Nanobody edits against a DUF1573 domain-containing protein

The surface this nanobody covers on the DUF1573 domain-containing protein of Lewinella sp. 4G2 is mostly loops, where proline, leucine and valine lie among charged residues. Structures and binding effects alike are computational predictions here, with nothing measured.

Target sequence: MLFALLLTVISWSQQADLPVQWVGNKDVVLGTIPRGEDHTITYQFRNLTDGPLLIENVRTSCGCTSSDWEERPVAPDSFGSINVTYDSTKRGYFRKNVKVFFVGHRGGHRLSLSGFVE

Starting nanobody: QVQLVETGGGLVQPGGSLKLSCAASGSTVSSLVMGWYRQAPGKQRELVATMLDNGKTYSEDSVKGRFTISRDNAKNTVYLQMNSLKPEDTAVYYCNAYDVSRTAKSYWGQGTQVTVSS

In silico complex, binder last:
Amino acid sequence: MLFALLLTVISWSQQADLPVQWVGNKDVVLGTIPRGEDHTITYQFRNLTDGPLLIENVRTSCGCTSSDWEERPVAPDSFGSINVTYDSTKRGYFRKNVKVFFVGHRGGHRLSLSGFVE
Amino acid sequence: QVQLVETGGGLVQPGGSLKLSCAASGSTVSSLVMGWYRQAPGKQRELVATMLDNGKTYSEDSVKGRFTISRDNAKNTVYLQMNSLKPEDTAVYYCNAYDVSRTAKSYWGQGTQVTVSS
């Protein structure tokens, strides 16, 4: 019993270090989409830190994917969003990764979108 | 490590003005993301205005045109000039300093009460 209580405390500490909670799916599947239409996906996150949170950069894997986000800080416990647009010009299956970096926090947060362009 | 002291709050009539000050020690305000937040009874703490370390500023829509954030680096102090005050602006106002280094650490002052009543 004593060892189980210690493990529970350690687990709480690790979980409290995450800066954000992503709302909904980080891996968005668009299904079949028509060629040549822009498709915009909104990814939303909740700021879990006790201070303002800023998006430092959003890195996309190709020029066919672009991103847009608000430059103002996201207040504690508030929601921020990132819009990702895919320009569906190449037919067939696609899977694109998007990496989000927050000012002052190590590592990127991986998001994805996938589908099939007809 | 960083300490913040807010001053300048008080009781004021609707339409009046106040200037809040946030004196910082332990780090320079020009190297931090500085912000003013407010919390009314029963509500979540919300961002009012922020100044990024590059000098860019943002304000909440409800205070745009009425509140101005500014900085005096020589005094290591950040200000919030509040004009055309409304009863809805009644809250405890907190200064926040956000260290954008890898620690992502945030520091809060103790707060200063602003009361707008007729």

Numbering runs sequentially along each chain. Each variant is built on the running best and replaces it only if predicted to bind better.

Given valine 33 to glycine in CDR1, predicted binding drops. Binder Val33 rests against target Leu54, and without that side chain no reliable binding arrangement emerges. The position probably needs some nonpolar bulk.

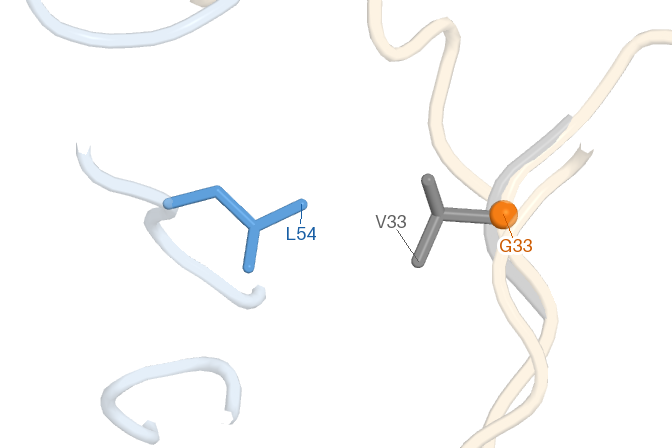
Valine 33 to glycine on the earlier pose near target Leu54, with the old side chain gray, the new orange and target residues blue. Each close-up shows one of several predicted models, with close polar atoms joined by dashes; some don't hold up in repeat predictions, and the text doesn't count them.

With valine 33 to phenylalanine, predicted binding goes up sharply. The ring trades target Leu54 for Pro52 and Val103, nonpolar partners that plausibly suit its broad face. Binder Tyr98 loses its hydrogen bond to target His105 but gains contact with Asp50 and Gly51. This becomes the running best.

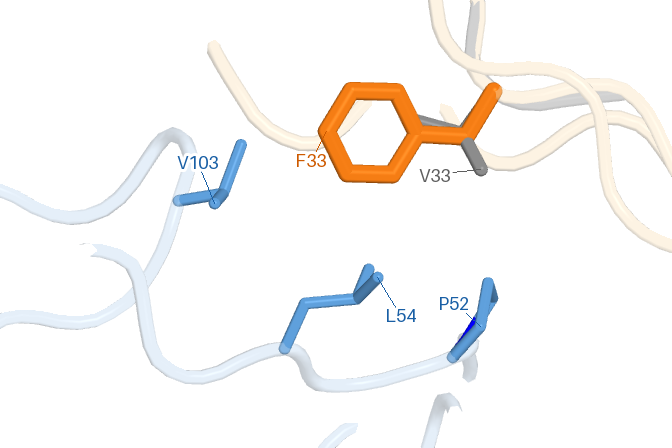
Valine 33 to phenylalanine, overlaid on the new pose, with target Pro52, Leu54 and Val103.

Swapped in together, phenylalanine 33 to leucine and threonine 50 to alanine in CDR2 impair predicted binding. Both leave target Pro52, the leucine for Leu54 and Pro73 and the alanine for Pro73. The binder shifts, and its Tyr98 loses target Asp50 and Gly51. The smaller side chains may hold the loops less firmly.

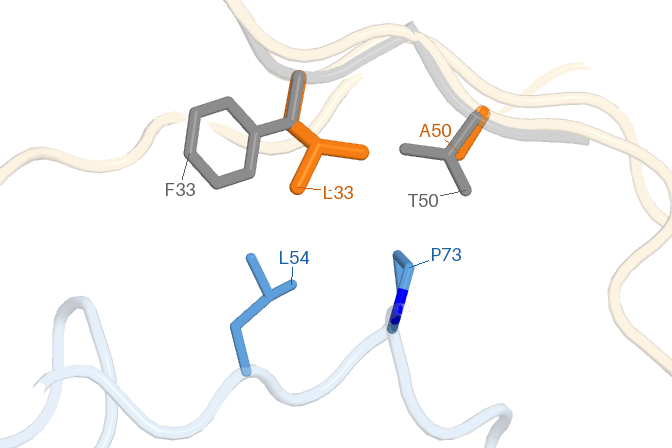
Phenylalanine 33 to leucine and threonine 50 to alanine, overlaid on the new pose, with target Leu54 and Pro73.

Leucine 52 to phenylalanine in CDR2, with alanine 104 to valine and serine 106 to alanine in CDR3, gives a far looser predicted binder. No dependable pose results. Binder Leu52 and Ala104 only graze the target, whereas Ser106 hydrogen-bonds to the backbone of target Asp50. Alanine cannot make that side-chain bond, though any of the edits could be responsible.

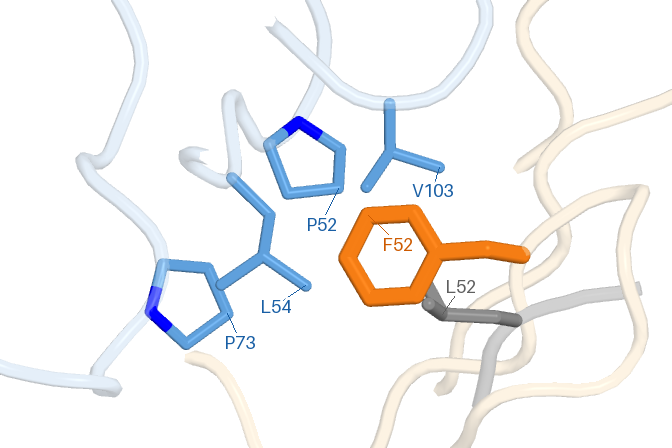
Leucine 52 to phenylalanine, with target Pro52, Leu54, Pro73 and Val103.

The variant with tyrosine 98 to histidine and valine 100 to asparagine, both in CDR3, is predicted to bind much less tightly. Binder Tyr98 lies along target Asp50, Gly51 and Pro52, and Val100 against target Gly104 and His105. The more polar replacements yield no trustworthy placement, perhaps because they cover these loops poorly.

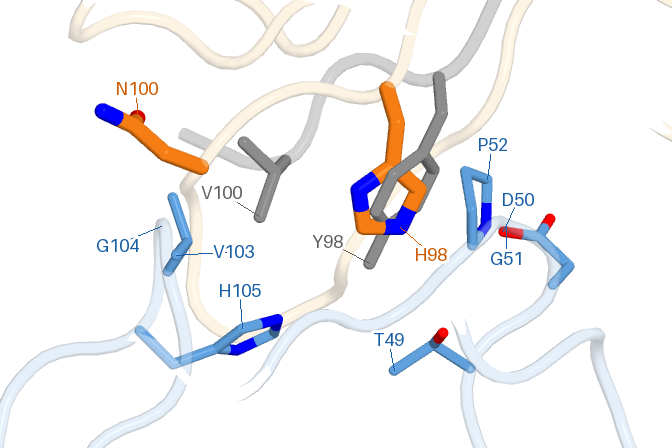
Tyrosine 98 to histidine and valine 100 to asparagine, with target Thr49 to Pro52 and Val103 to His105.

For tyrosine 58 to phenylalanine in CDR2, valine 100 to glutamate and alanine 104 to arginine, the computed result is tighter binding. Binder Phe58 keeps target Leu54 and Pro73 and adds Glu71 and Arg72. The long arginine hydrogen-bonds to target His105 and the Gly104 backbone, while the glutamate makes less contact than valine. Credit cannot be divided, and all three edits carry forward.

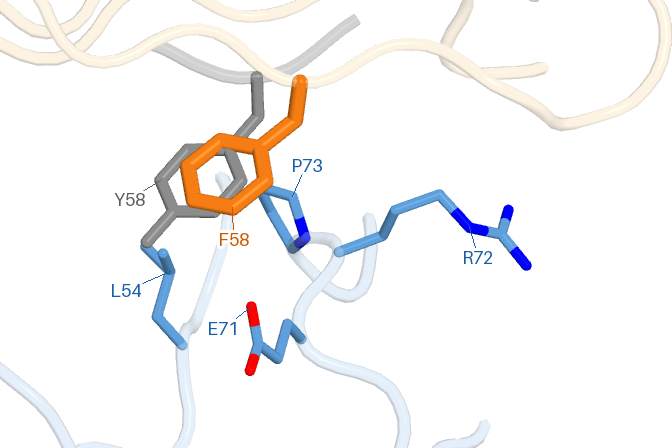
Tyrosine 58 to phenylalanine, with target Leu54, Glu71, Arg72 and Pro73.

Predicted binding drops steeply given phenylalanine 33 to glutamate and serine 59 to threonine in CDR2. The model cannot place this binder with confidence. Binder Ser59 only brushes target Arg72, so the likelier cause is putting a charge where a ring covers nonpolar target Pro52.

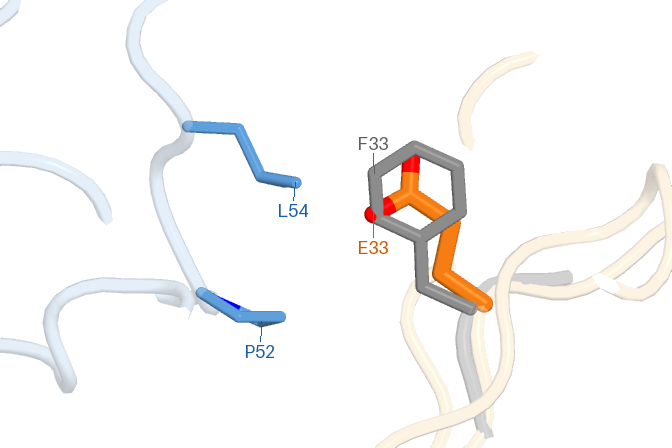
Phenylalanine 33 to glutamate on the earlier pose, with target Pro52 and Leu54.

With threonine 50 to serine, phenylalanine 58 to tyrosine and serine 106 to leucine, predicted binding goes far down. The binder sits differently: residues 50 and 58 leave target Pro73 for the Pro52 loop, and residue 106 leaves target Asp50 for Leu54 and Glu71. Earlier designs accommodate tyrosine at 58, so suspicion falls more on the other edits, especially the loss of serine 106's hydroxyl.

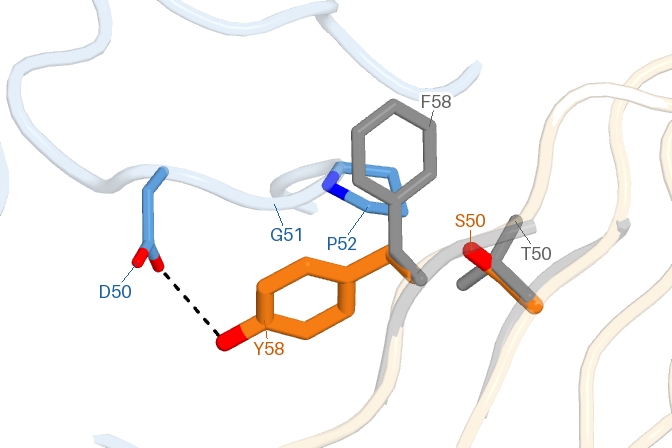
Phenylalanine 58 to tyrosine and threonine 50 to serine, overlaid on the new pose, with target Asp50, Gly51 and Pro52.

Phenylalanine 58 to asparagine and tyrosine 98 to lysine severely impair predicted binding. They remove the rings covering target Pro73 and the Asp50 loop, and no convincing pose remains. Any attraction between lysine and target Asp50 apparently fails to compensate.

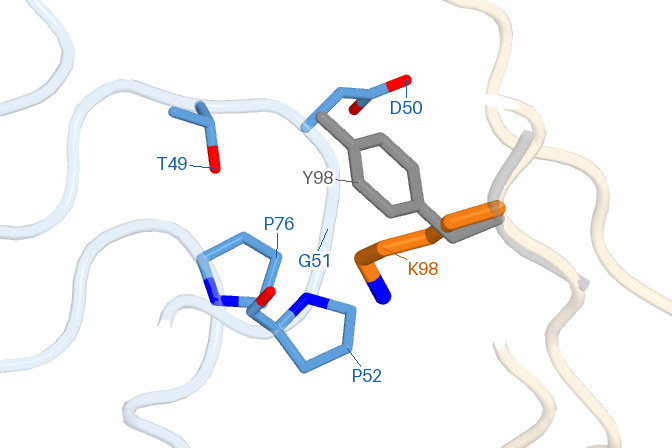
Tyrosine 98 to lysine on the earlier pose, with target Thr49 to Pro52 and Pro76.

Leucine 52 to phenylalanine with aspartate 53 to proline in CDR2 makes a tighter predicted binder. Where the leucine reaches only target Leu54, the ring spans Pro52, Leu54, Pro73 and Val103. Binder Glu100 also gains a hydrogen bond to target His105. Residue 53 makes no lasting contact before or after, but proline may stiffen the loop. The earlier setback with phenylalanine here may thus reflect its accompanying edits or background. Both edits carry forward.

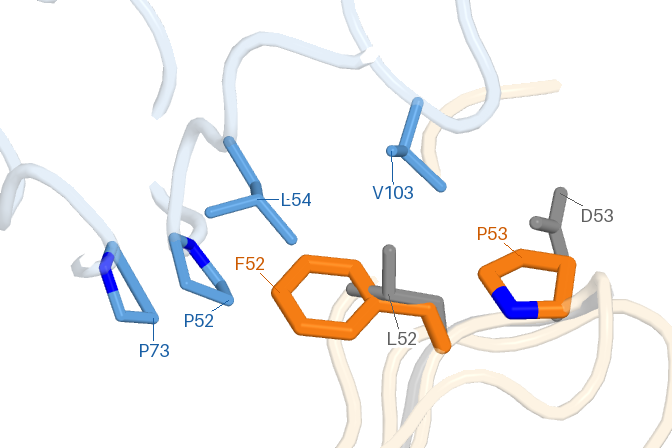
Leucine 52 to phenylalanine and aspartate 53 to proline, overlaid on the new pose, with target Pro52, Leu54, Pro73 and Val103.

The variant combining phenylalanine 58 to tryptophan, glutamate 100 to leucine and lysine 105 to histidine is expected to bind far less tightly. Tryptophan keeps target Arg72 and Pro73, and binder residue 105 still only skims target Asp50. Leucine cannot hydrogen-bond to target His105, and the salt bridges from binder Asp61 to target Arg72 and binder Arg104 to target Asp17 disappear. These polar losses may together explain the decline.

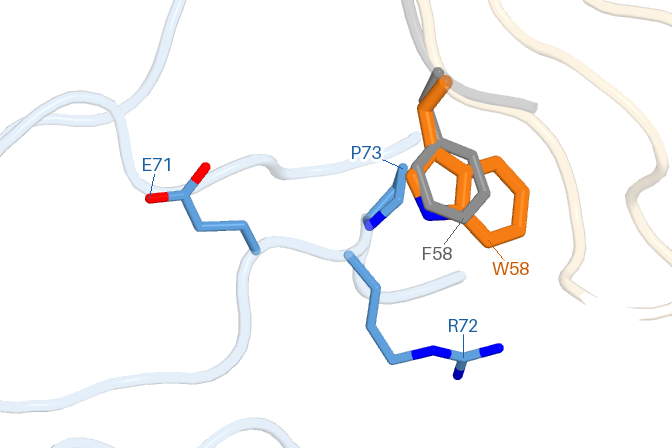
Phenylalanine 58 to tryptophan, with target Glu71, Arg72 and Pro73.

Computed for phenylalanine 52 to isoleucine, phenylalanine 58 to valine and tyrosine 98 to phenylalanine: much weaker binding. No credible pose appears. Two rings flanking target Pro73 shrink, and the ring along target Thr49 to Gly51 loses its hydroxyl. Nonpolar character alone seems insufficient.

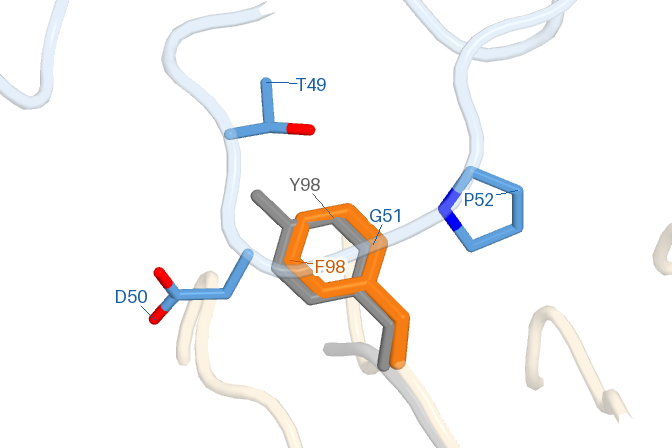
Tyrosine 98 to phenylalanine, with target Thr49 to Pro52.

Given phenylalanine 33 to leucine, asparagine 54 to phenylalanine in CDR2 and tyrosine 98 to valine, predicted binding drops heavily. The leucine retains only target Pro52 and the valine only Asp50, while the new ring finds no steady partner. Binder Phe52 also loses target Pro52 and Pro73, suggesting a general loosening.

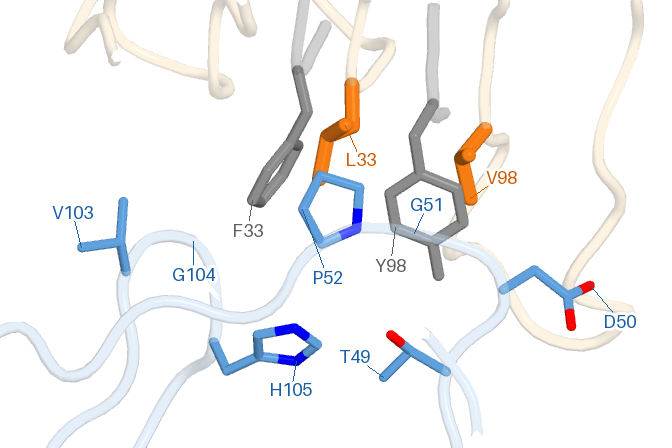
Tyrosine 98 to valine and phenylalanine 33 to leucine, with target Thr49 to Pro52 and Val103 to His105.

With phenylalanine 52 to tryptophan alone, predicted binding goes down substantially. The larger ring touches the same target residues, and the salt bridge from binder Asp61 to target Arg72 is lost. Crowding is possible, but the contacts do not explain so large a fall.

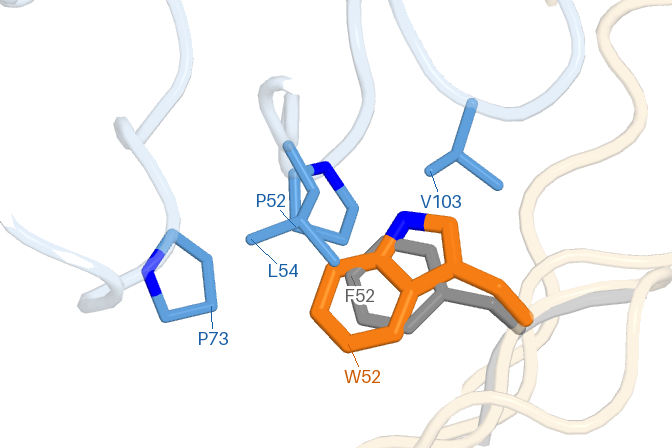
Phenylalanine 52 to tryptophan, with target Pro52, Leu54, Pro73 and Val103.

Together, tyrosine 98 to serine, arginine 104 to tyrosine and serine 106 to threonine greatly impair predicted binding. The binder's placement becomes uncertain. The edits remove the ring on the target's Asp50 loop, replace the arginine that binds target Asp17 and the Ala16 backbone, and add bulk at the hydrogen bond to target Asp50. Any could contribute.

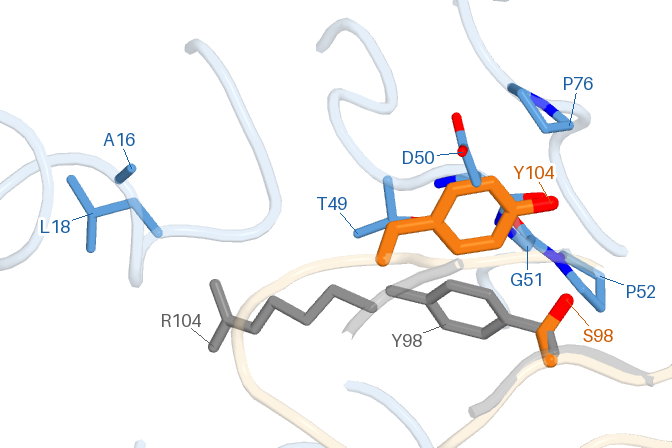
Arginine 104 to tyrosine and tyrosine 98 to serine on the earlier pose, with target Ala16, Leu18, Thr49 to Pro52 and Pro76.

Phenylalanine 33 to threonine with glutamate 100 to aspartate produces a much looser predicted binder. Aspartate preserves the hydrogen bond to target His105, whereas threonine keeps target Pro52 but loses Val103 and Gly104. That points toward the missing ring.

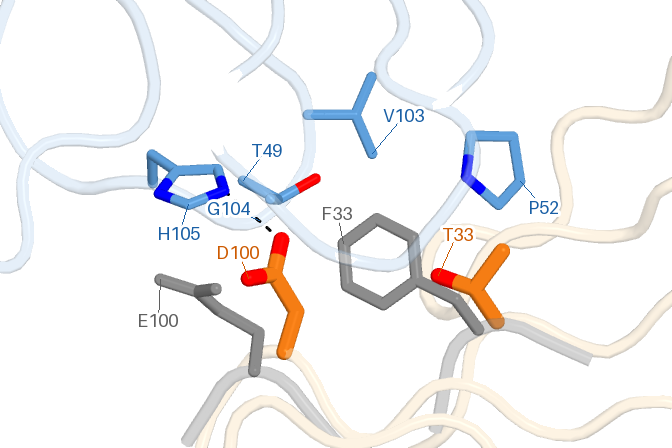
Glutamate 100 to aspartate and phenylalanine 33 to threonine, with target Thr49, Pro52 and Val103 to His105.

The phenylalanine 33 to leucine variant is predicted to bind far less tightly. Leucine likewise keeps target Pro52 without Val103 or Gly104. Binder Phe52 also loses target Pro52, and binder Glu100 its hydrogen bond to target His105. This isolated edit suggests that the ring both bridges two target loops and steadies its neighbours.

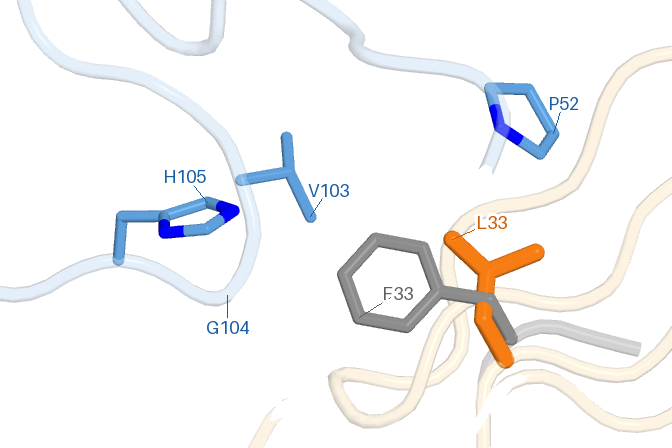
Phenylalanine 33 to leucine, with target Pro52 and Val103 to His105.

The overall best carries Phe33, Phe52, Pro53, Phe58, Glu100 and Arg104, and is predicted to bind far better than the start, with a confidently modelled interface.

Final nanobody: QVQLVETGGGLVQPGGSLKLSCAASGSTVSSLFMGWYRQAPGKQRELVATMFPNGKTFSEDSVKGRFTISRDNAKNTVYLQMNSLKPEDTAVYYCNAYDESRTRKSYWGQGTQVTVSS

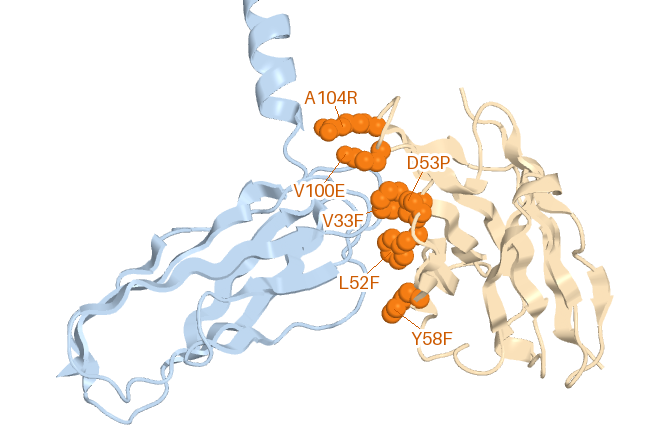
The final complex, target pale blue and binder pale orange, with side chains that differ from the start as orange spheres.

The predictions favor an aromatic centre on this target. Binder Phe33 and Phe52, the best-supported choices, cover the patch formed by target Pro52, Leu54, Pro73 and Val103. Binder Phe58 lies on target Arg72 and Pro73, and Tyr98 along target Thr49 to Gly51.

Around that centre they favor matched polar partners, though these rest on contacts and combined edits: binder Glu60 and Asp61 for target Arg72, Glu100 for target His105, Arg104 for target Asp17, and Ser106 for the target Asp50 backbone. They disfavor smaller or charged residues at binder position 33 and tryptophan at 52. Every variant replacing Tyr98 or Ser106 also fares much worse, though always alongside other edits.